# Side-chain replacements in a minibinder against a Solemoviridae capsid protein

The target was the capsid protein of an unclassified member of the Solemoviridae.

Target sequence: MEQLQREVQSLTDKMKAMHAGGGKKKKNKSGNSKGQTTPNPGITQVKGGKRKNKGKATISNNAGTITLNRKERIMAVEVGNKTGNGMFDIKPSNFTFLKQFSMFDRVKWNKLVLTYRPGVGTTFNGMISYGVLWDFSKSAASRDQISALTPNTTHALWYDGTACPMVLPRQKLQSRPWFTPVDSDAVEQAPGRIFWAADTPDVVAPNKMVVGEFWAEYSVTLTGTGFS

Starting binder sequence: HLSAEERNELLMKAAKLLVEVNNEAEEIFEEQVGEDNAEDAVAAVFEAIEENGTYDPDSSPYPVDVSPELLEAMKEVVRLKKLLAEANQ

In silico complex, binder last:
Amino acid sequence: MEQLQREVQSLTDKMKAMHAGGGKKKKNKSGNSKGQTTPNPGITQVKGGKRKNKGKATISNNAGTITLNRKERIMAVEVGNKTGNGMFDIKPSNFTFLKQFSMFDRVKWNKLVLTYRPGVGTTFNGMISYGVLWDFSKSAASRDQISALTPNTTHALWYDGTACPMVLPRQKLQSRPWFTPVDSDAVEQAPGRIFWAADTPDVVAPNKMVVGEFWAEYSVTLTGTGFS
Amino acid sequence: HLSAEERNELLMKAAKLLVEVNNEAEEIFEEQVGEDNAEDAVAAVFEAIEENGTYDPDSSPYPVDVSPELLEAMKEVVRLKKLLAEANQ
């Protein structure tokens, strides 16, 4: 406990020093994220703008709980020999950012929005299907099987899925009051599992190609320290 | 001994620092490897620190320039995570 207090204080001091010495206010976090329909490259450069909301975590603290809001890439869509498929358990250890908060015993998913981003142009042939399975005794590996899931979506591999985000139903995300990431049973760790499957004639063996990726926008509440 | 409330307050401060360091590193690395790769670059630096005690860009799949100040903050995050794991037992 004393070591933890010292480390928290030390890191607090270092972060203060980093911010004090850099004139950090001069960056002014320009908010060009809302201007995605207006291609104004000079405005983006001149205002020093970047998409500060993209991927950046936010935090709120409320009576011994922490709520994190963030976007992050969760899966690459890789196809070989005309096909590909994948699976992603909705649990913190599978998120590059969230896995850093494994000291919390319990997680509550307030929001999860899945977005497909293509890595290929509009002449690339092929389709992708993806959806969520809330029953861990089953799986879905083909586009036909995924089309039976709720929710599910199918579109071309080149389709920009930011126009059609998949908003996961909160009632399913919160089928338990809390999930316990360190539990031995998968059903207690996660509310569900994302599946995707893609078909394309344009990638044949022995070639493999990443043709797109999935991003998740989430809000999660973490609680239940080992201190109580 | 700290009360349960005091221990939770310390944990919340620690979690806030984890968020702050990750955001700072991502912002800095984004300029070097692009917005979509910044998170992976941050993870690679943390992994190198966990494995080797420091970061060598020549050995990384996501080579980034890390200032001495930021590198020390990231090293302290790795120590902080270890202490949090021990305290949570």

All structures and outcomes here were computed, not measured by experiment.

## 1. A14D+E30W

The A14D+E30W variant was predicted to bind about as strongly as the starting design, which remained the parent sequence. In the binder's first helix, Ala14 had only grazed target Val8, whereas Asp14 lay against target Met103. Glu30 had brushed target Lys50, and Trp30 rested on target Lys52. The binder shifted, picking up contacts elsewhere while its Arg7 and Leu10 lost some with the target's N-terminal segment, so gains and losses may have cancelled.

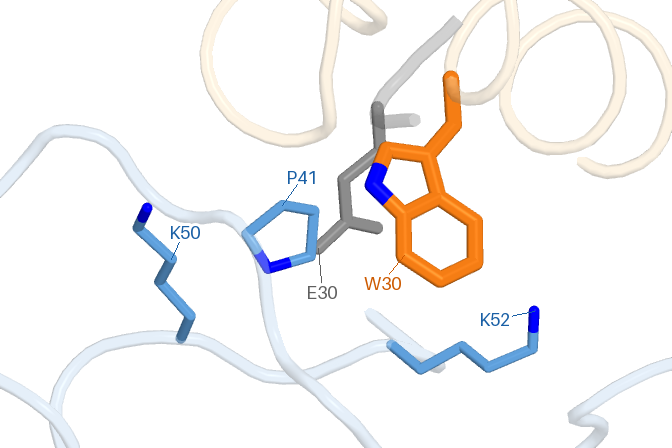
E30W beside target Pro41, Lys50 and Lys52, with the old side chain in gray, the new one in orange and target residues in blue. Throughout, dashed lines are the polar contacts of just the one model drawn; the text counts only contacts that most of the models share.

## 2. L17K+E47N

With L17K+E47N, predicted affinity for the target worsened, and the pair was dropped. Binder Leu17 had nestled against Val8 and Leu11 of the target's N-terminal helix. Lys17 kept target Leu11 but exchanged Val8 for Thr12. Position 47, in the binder's second helix, made no consistent contact before or after, so the likelier cause was a charge placed on a hydrophobic helix face.

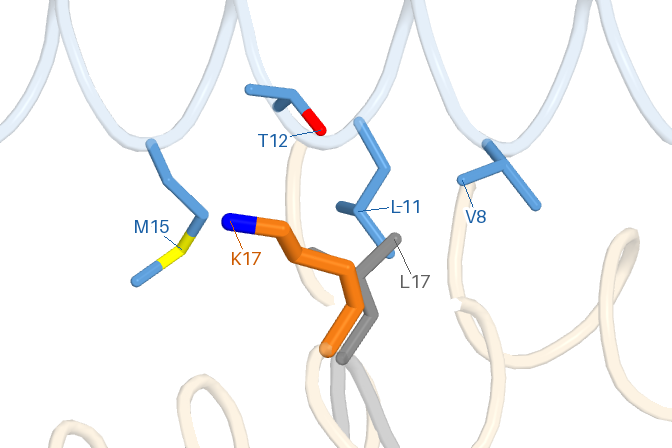
L17K with target Val8, Leu11, Thr12 and Met15.

## 3. L11N+E35P

Once L11N+E35P was introduced, the modelled interaction stayed about the same, and the parent sequence was kept. Binder Leu11 had leaned on target Phe227, while Asn11 met target Met103 and Thr225 instead. In the second helix, Pro35 gave up the contacts of Glu35 with target Arg51 and Lys54. Either the old contacts mattered little, or the new ones made up for them.

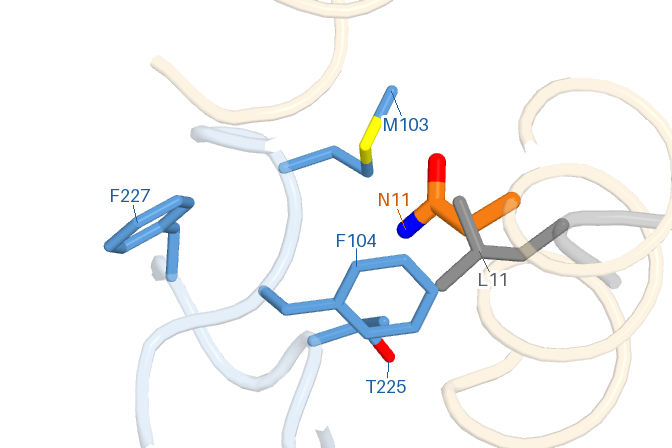
L11N among target Met103, Phe104, Thr225 and Phe227.

## 4. L18Y+K81S

The L18Y+K81S variant was predicted to bind far less strongly and was discarded. Leu18, midway along the binder's first helix, had sat against target Phe101. The larger Tyr18 also reached target Phe97 and Gln100, but the binder moved, and its Ala15, Val19 and Val21 lost hydrophobic contacts. In the third helix, Ser81 hardly reached target Gln100, to which Lys81 had been hydrogen-bonded. Crowding by the ring is a plausible explanation, although the lost bond may also have contributed.

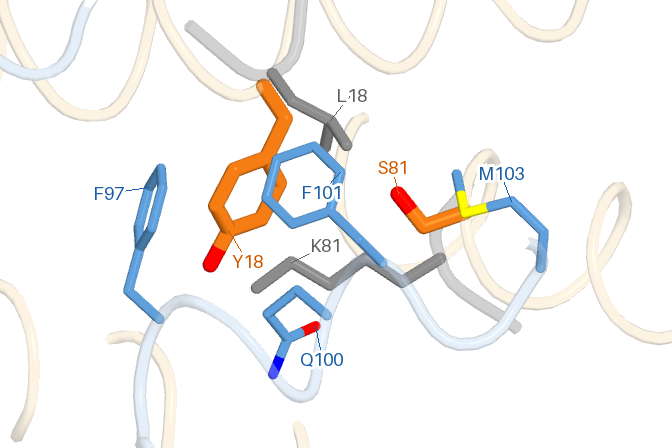
L18Y+K81S with target Phe97, Gln100, Phe101 and Met103, the old binder superimposed on the new pose.

## 5. L11M+L18E

For L11M+L18E, computed affinity fell sharply, and neither replacement was kept. Binder Leu11 and Leu18 had contacted target Phe227 and Phe101, respectively. The variant could not be placed reliably on the target, so there were no new contacts to interpret. Methionine is a mild substitute for leucine, whereas burying a carboxylate against phenylalanine is costly, which made Glu18 the stronger suspect.

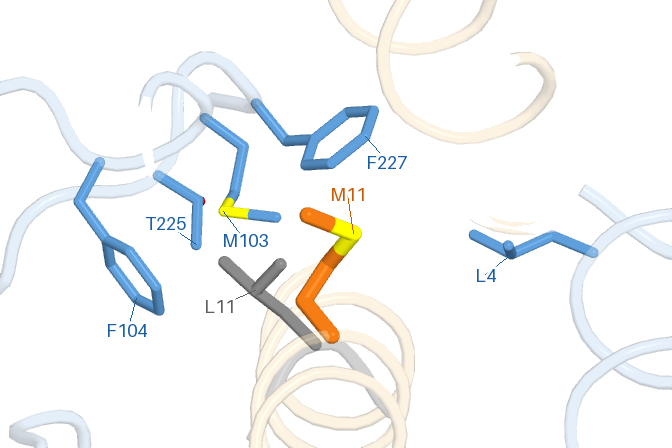
L11M with target Leu4, Met103, Phe104, Thr225 and Phe227.

## 6. N8Q+E26D

Once N8Q+E26D was introduced, the predicted interaction strengthened, and this variant became the parent sequence. Both positions lay in the binder's first helix. Asn8 had scarcely reached target Phe227, while the longer Gln8 settled against target Gly64. Glu26 had formed a salt bridge with target Arg70, and the shorter Asp26 paired with target Lys54, still suiting this basic region. Binder Leu84 also gained contact with target Phe227. Either replacement, or both, could have supplied the benefit.

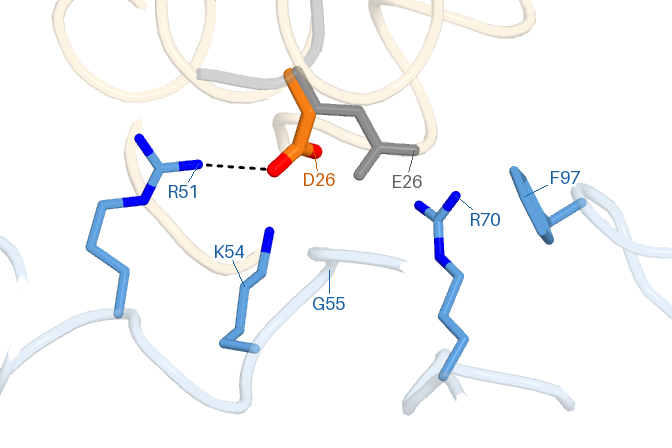
E26D with target Arg51, Lys54, Gly55, Arg70 and Phe97.

## 7. R79Y+A87N

The R79Y+A87N variant was expected to bind about as strongly as the new parent sequence and was not adopted. In the third helix, Tyr79 stayed against target Glu7 but lacked the salt bridge that Arg79 had made. Asn87 kept the contact of Ala87 with target Phe227 and added a hydrogen bond to the backbone of target Met1. That bond, along with a new salt bridge from binder Glu27 to target Lys56, may have offset the loss.

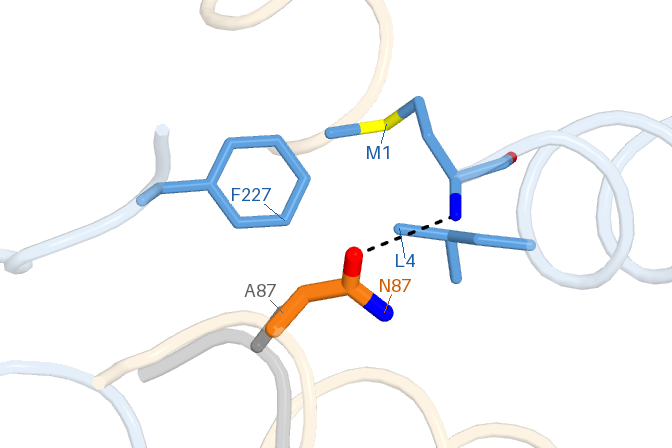
A87N beside target Met1, Leu4 and Phe227.

## 8. E27D+L70F

With E27D+L70F, predicted affinity was roughly maintained, and the parent sequence stood. Binder Glu27 had formed a salt bridge with target Lys47, and Asp27 formed one with target Lys56. In the third helix, Phe70 lay on target Met18 just as Leu70 had. Each replacement preserved the kind of interaction, and this lysine-rich stretch of the target seemed to offer an acid alternative partners.

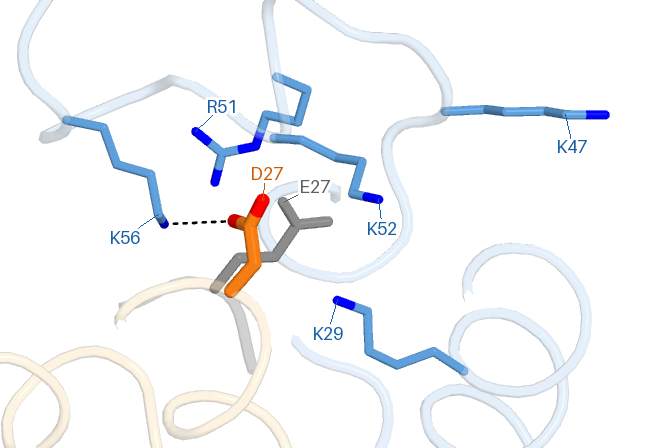
E27D with target Lys29, Lys47, Arg51, Lys52 and Lys56.

## 9. E39M+K81M

After E39M+K81M was introduced, the modelled interaction strengthened, and both replacements were carried forward. Glu39, in the second helix, had hydrogen-bonded to the backbone of target Arg73 but sat close to the like charge of target Glu72. Neutral Met39 fitted against target Arg70, Glu72, Thr96 and Phe97, and binder Asn37 gained a hydrogen bond to target Arg73. Met81 still touched target Gln100 but without the lysine's hydrogen bond. Less repulsion and broader packing at position 39 probably explained the gain, though E39M was never tested alone.

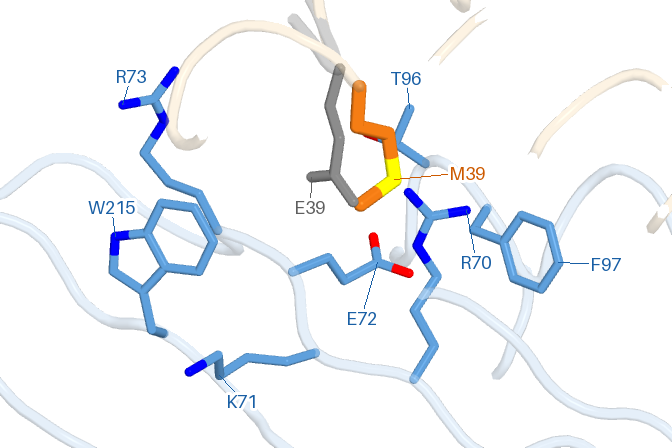
E39M among target Arg70, Glu72, Arg73, Thr96 and Phe97.

## 10. L2I+Q8K

The L2I+Q8K variant was predicted to bind less strongly and was set aside. Leu2, in the binder's N-terminal loop, had touched target Met1 and Gln5, while the beta-branched Ile2 reached only Met1. In the parent sequence, Gln8 had rested on target Gly64 and hydrogen-bonded to its backbone, but Lys8 found no lasting partner. Both positions lost contact, so both may have contributed.

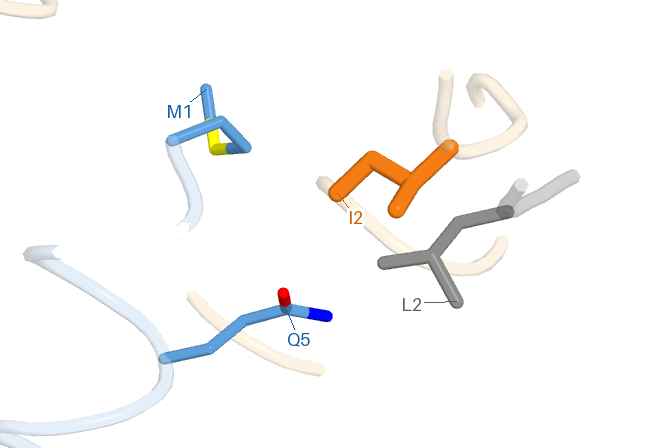
L2I beside target Met1 and Gln5.

## 11. N22W+E24S

For N22W+E24S, computed affinity worsened, leaving the parent sequence in place. Asn22, in the first helix, had touched target Phe97 and hydrogen-bonded to target Gln100. Trp22 spread over both and target Thr96 but lost the bond. Glu24 had contacted target Met18 and hydrogen-bonded to target His19, whereas Ser24 merely skimmed target Met15. The bond from binder Asn37 to target Arg73 also disappeared. The extra aromatic surface apparently did not repay these polar losses.

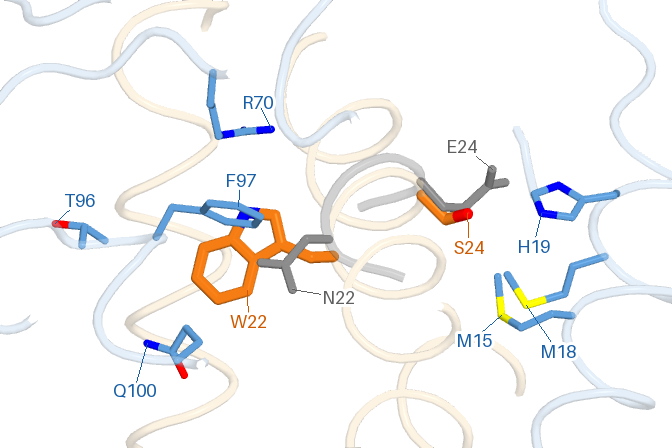
N22W+E24S with target Met15, Met18, His19, Thr96, Phe97 and Gln100.

## 12. R7W+V19F

Once R7W+V19F was introduced into the first helix, the predicted interaction weakened, and the pair was rejected. Trp7 kept the contacts of Arg7 with target Met1 and Phe227 and traded target Ser228 for Leu4. Val19 had fitted among target Ala57, Ile59 and Phe101. Phe19 left Ile59 and reached target Leu68 and Phe97. One turn away, binder Asn23 lost its hydrogen bond to the backbone of target Ala57, suggesting that the ring disturbed a close fit.

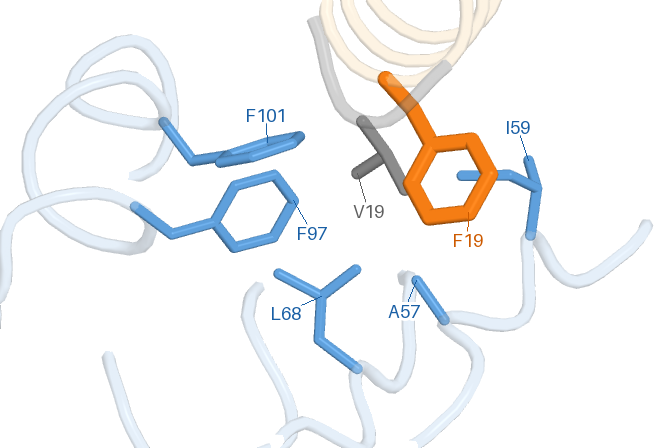
V19F among target Ala57, Ile59, Leu68, Phe97 and Phe101.

## 13. N22F+E69F

The N22F+E69F variant was predicted to bind far less strongly and was not kept. Binder Phe22 lay against target Phe97 and Gln100 without the hydrogen bond of Asn22, and binder Met81 lost contact with that same glutamine. In the third helix, Glu69 had only brushed target Met18, while Phe69 covered target Lys14, Ala17 and Met18. Both aromatics at position 22 had now accompanied a decline, pointing to a preference for the small amide, although the contacts did not explain why this drop was larger.

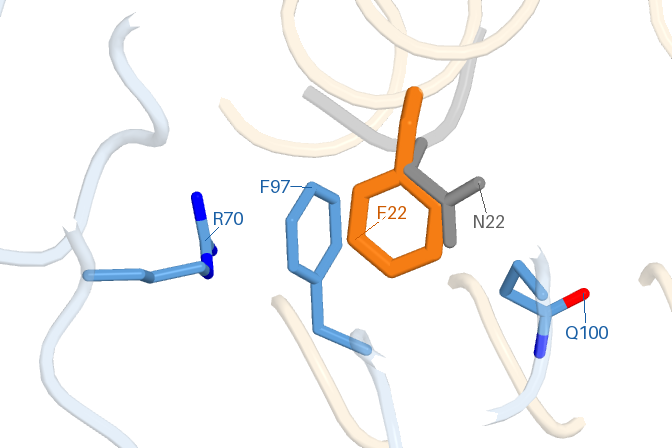
N22F with target Arg70, Phe97 and Gln100.

## 14. V21Y+M81K

With V21Y+M81K, predicted affinity improved, and the variant became the parent sequence. Val21, in the first helix, had touched target Leu11 and Met15. Tyr21 kept both, hydrogen-bonded to their backbone and extended to target Met18. The restored Lys81 recovered its hydrogen bond to target Gln100. Binder Val77 and Leu80 also closed onto target Leu11, and binder Tyr62 bonded to target Arg73. A ring tipped with a hydroxyl seemed well suited to this methionine-rich face, but its share could not be separated from the lysine's.

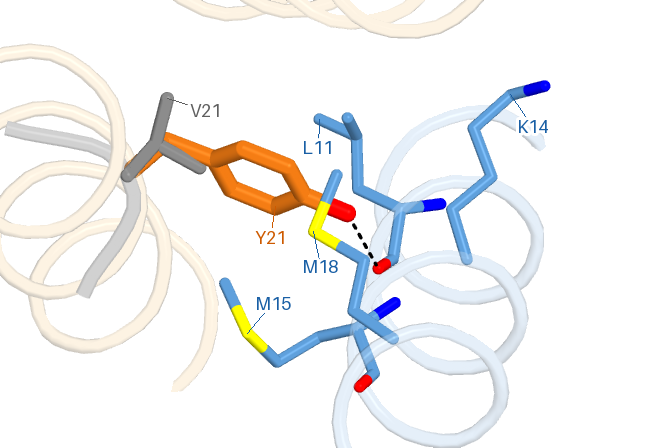
V21Y beside target Leu11, Lys14, Met15 and Met18.

## 15. N37Y+A43K

Once N37Y+A43K was introduced into the second helix, the modelled interaction weakened, and the parent sequence was retained. Asn37 had hydrogen-bonded to target Arg73, whereas Tyr37 made only glancing contact with target Glu213. Lys43 rested on target Thr96, which Ala43 had hardly reached. Binder Asp26 and Glu30 also lost their salt bridges to target Lys56. These polar losses probably outweighed the added contact.

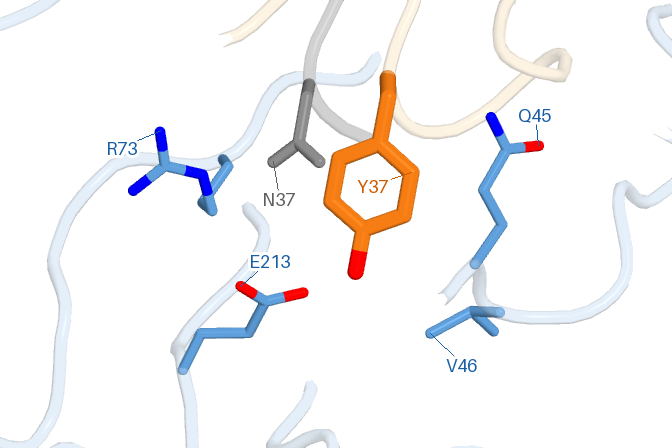
N37Y with target Gln45, Val46, Arg73 and Glu213.

## The best design and what the target wants

The best design was variant 14, which differed from the start by N8Q+V21Y+E26D+E39M, with position 81 back at lysine. It was predicted to bind far better than the starting design, and its interface was modelled with confidence.

Final binder sequence: HLSAEERQELLMKAAKLLVEYNNEADEIFEEQVGEDNAMDAVAAVFEAIEENGTYDPDSSPYPVDVSPELLEAMKEVVRLKKLLAEANQ

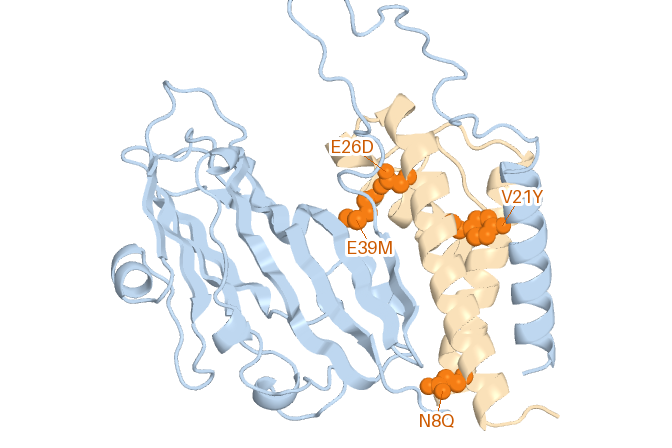
The whole final complex, with the target in pale blue, the binder in pale orange and the side chains that differ from the start as orange spheres.

Because replacements came in pairs, preferences at single positions remain inferences. The predictions favored a compact hydrophobic face on the binder's first helix, with Met12, Ala15, Leu18 and Val19 against the target patch around Ile59, Phe101 and Phe104. The target's N-terminal helix was held by binder Leu10, Leu17, Tyr21, Leu80, Leu83 and Leu84, and position 21 had room for an aromatic ring able to hydrogen-bond.

Around that core, the predictions favored polar side chains with definite partners: binder Gln8 at target Gly64, binder Asn22 and Lys81 at target Gln100, binder Asn23 at the backbone of target Ala57, and binder Asn37 at target Arg73. Acids at binder positions 26 and 27 suited the target's basic stretch, while a neutral, flexible side chain at position 39 suited the surface beside target Glu72.

The predictions argued against charge at binder positions 17 and 18, bulky aromatics at 18, 19 and 22, and giving up the amides at 8 and 37. A larger side chain that simply touched more of the target was not enough when nearby packing or hydrogen bonds were lost.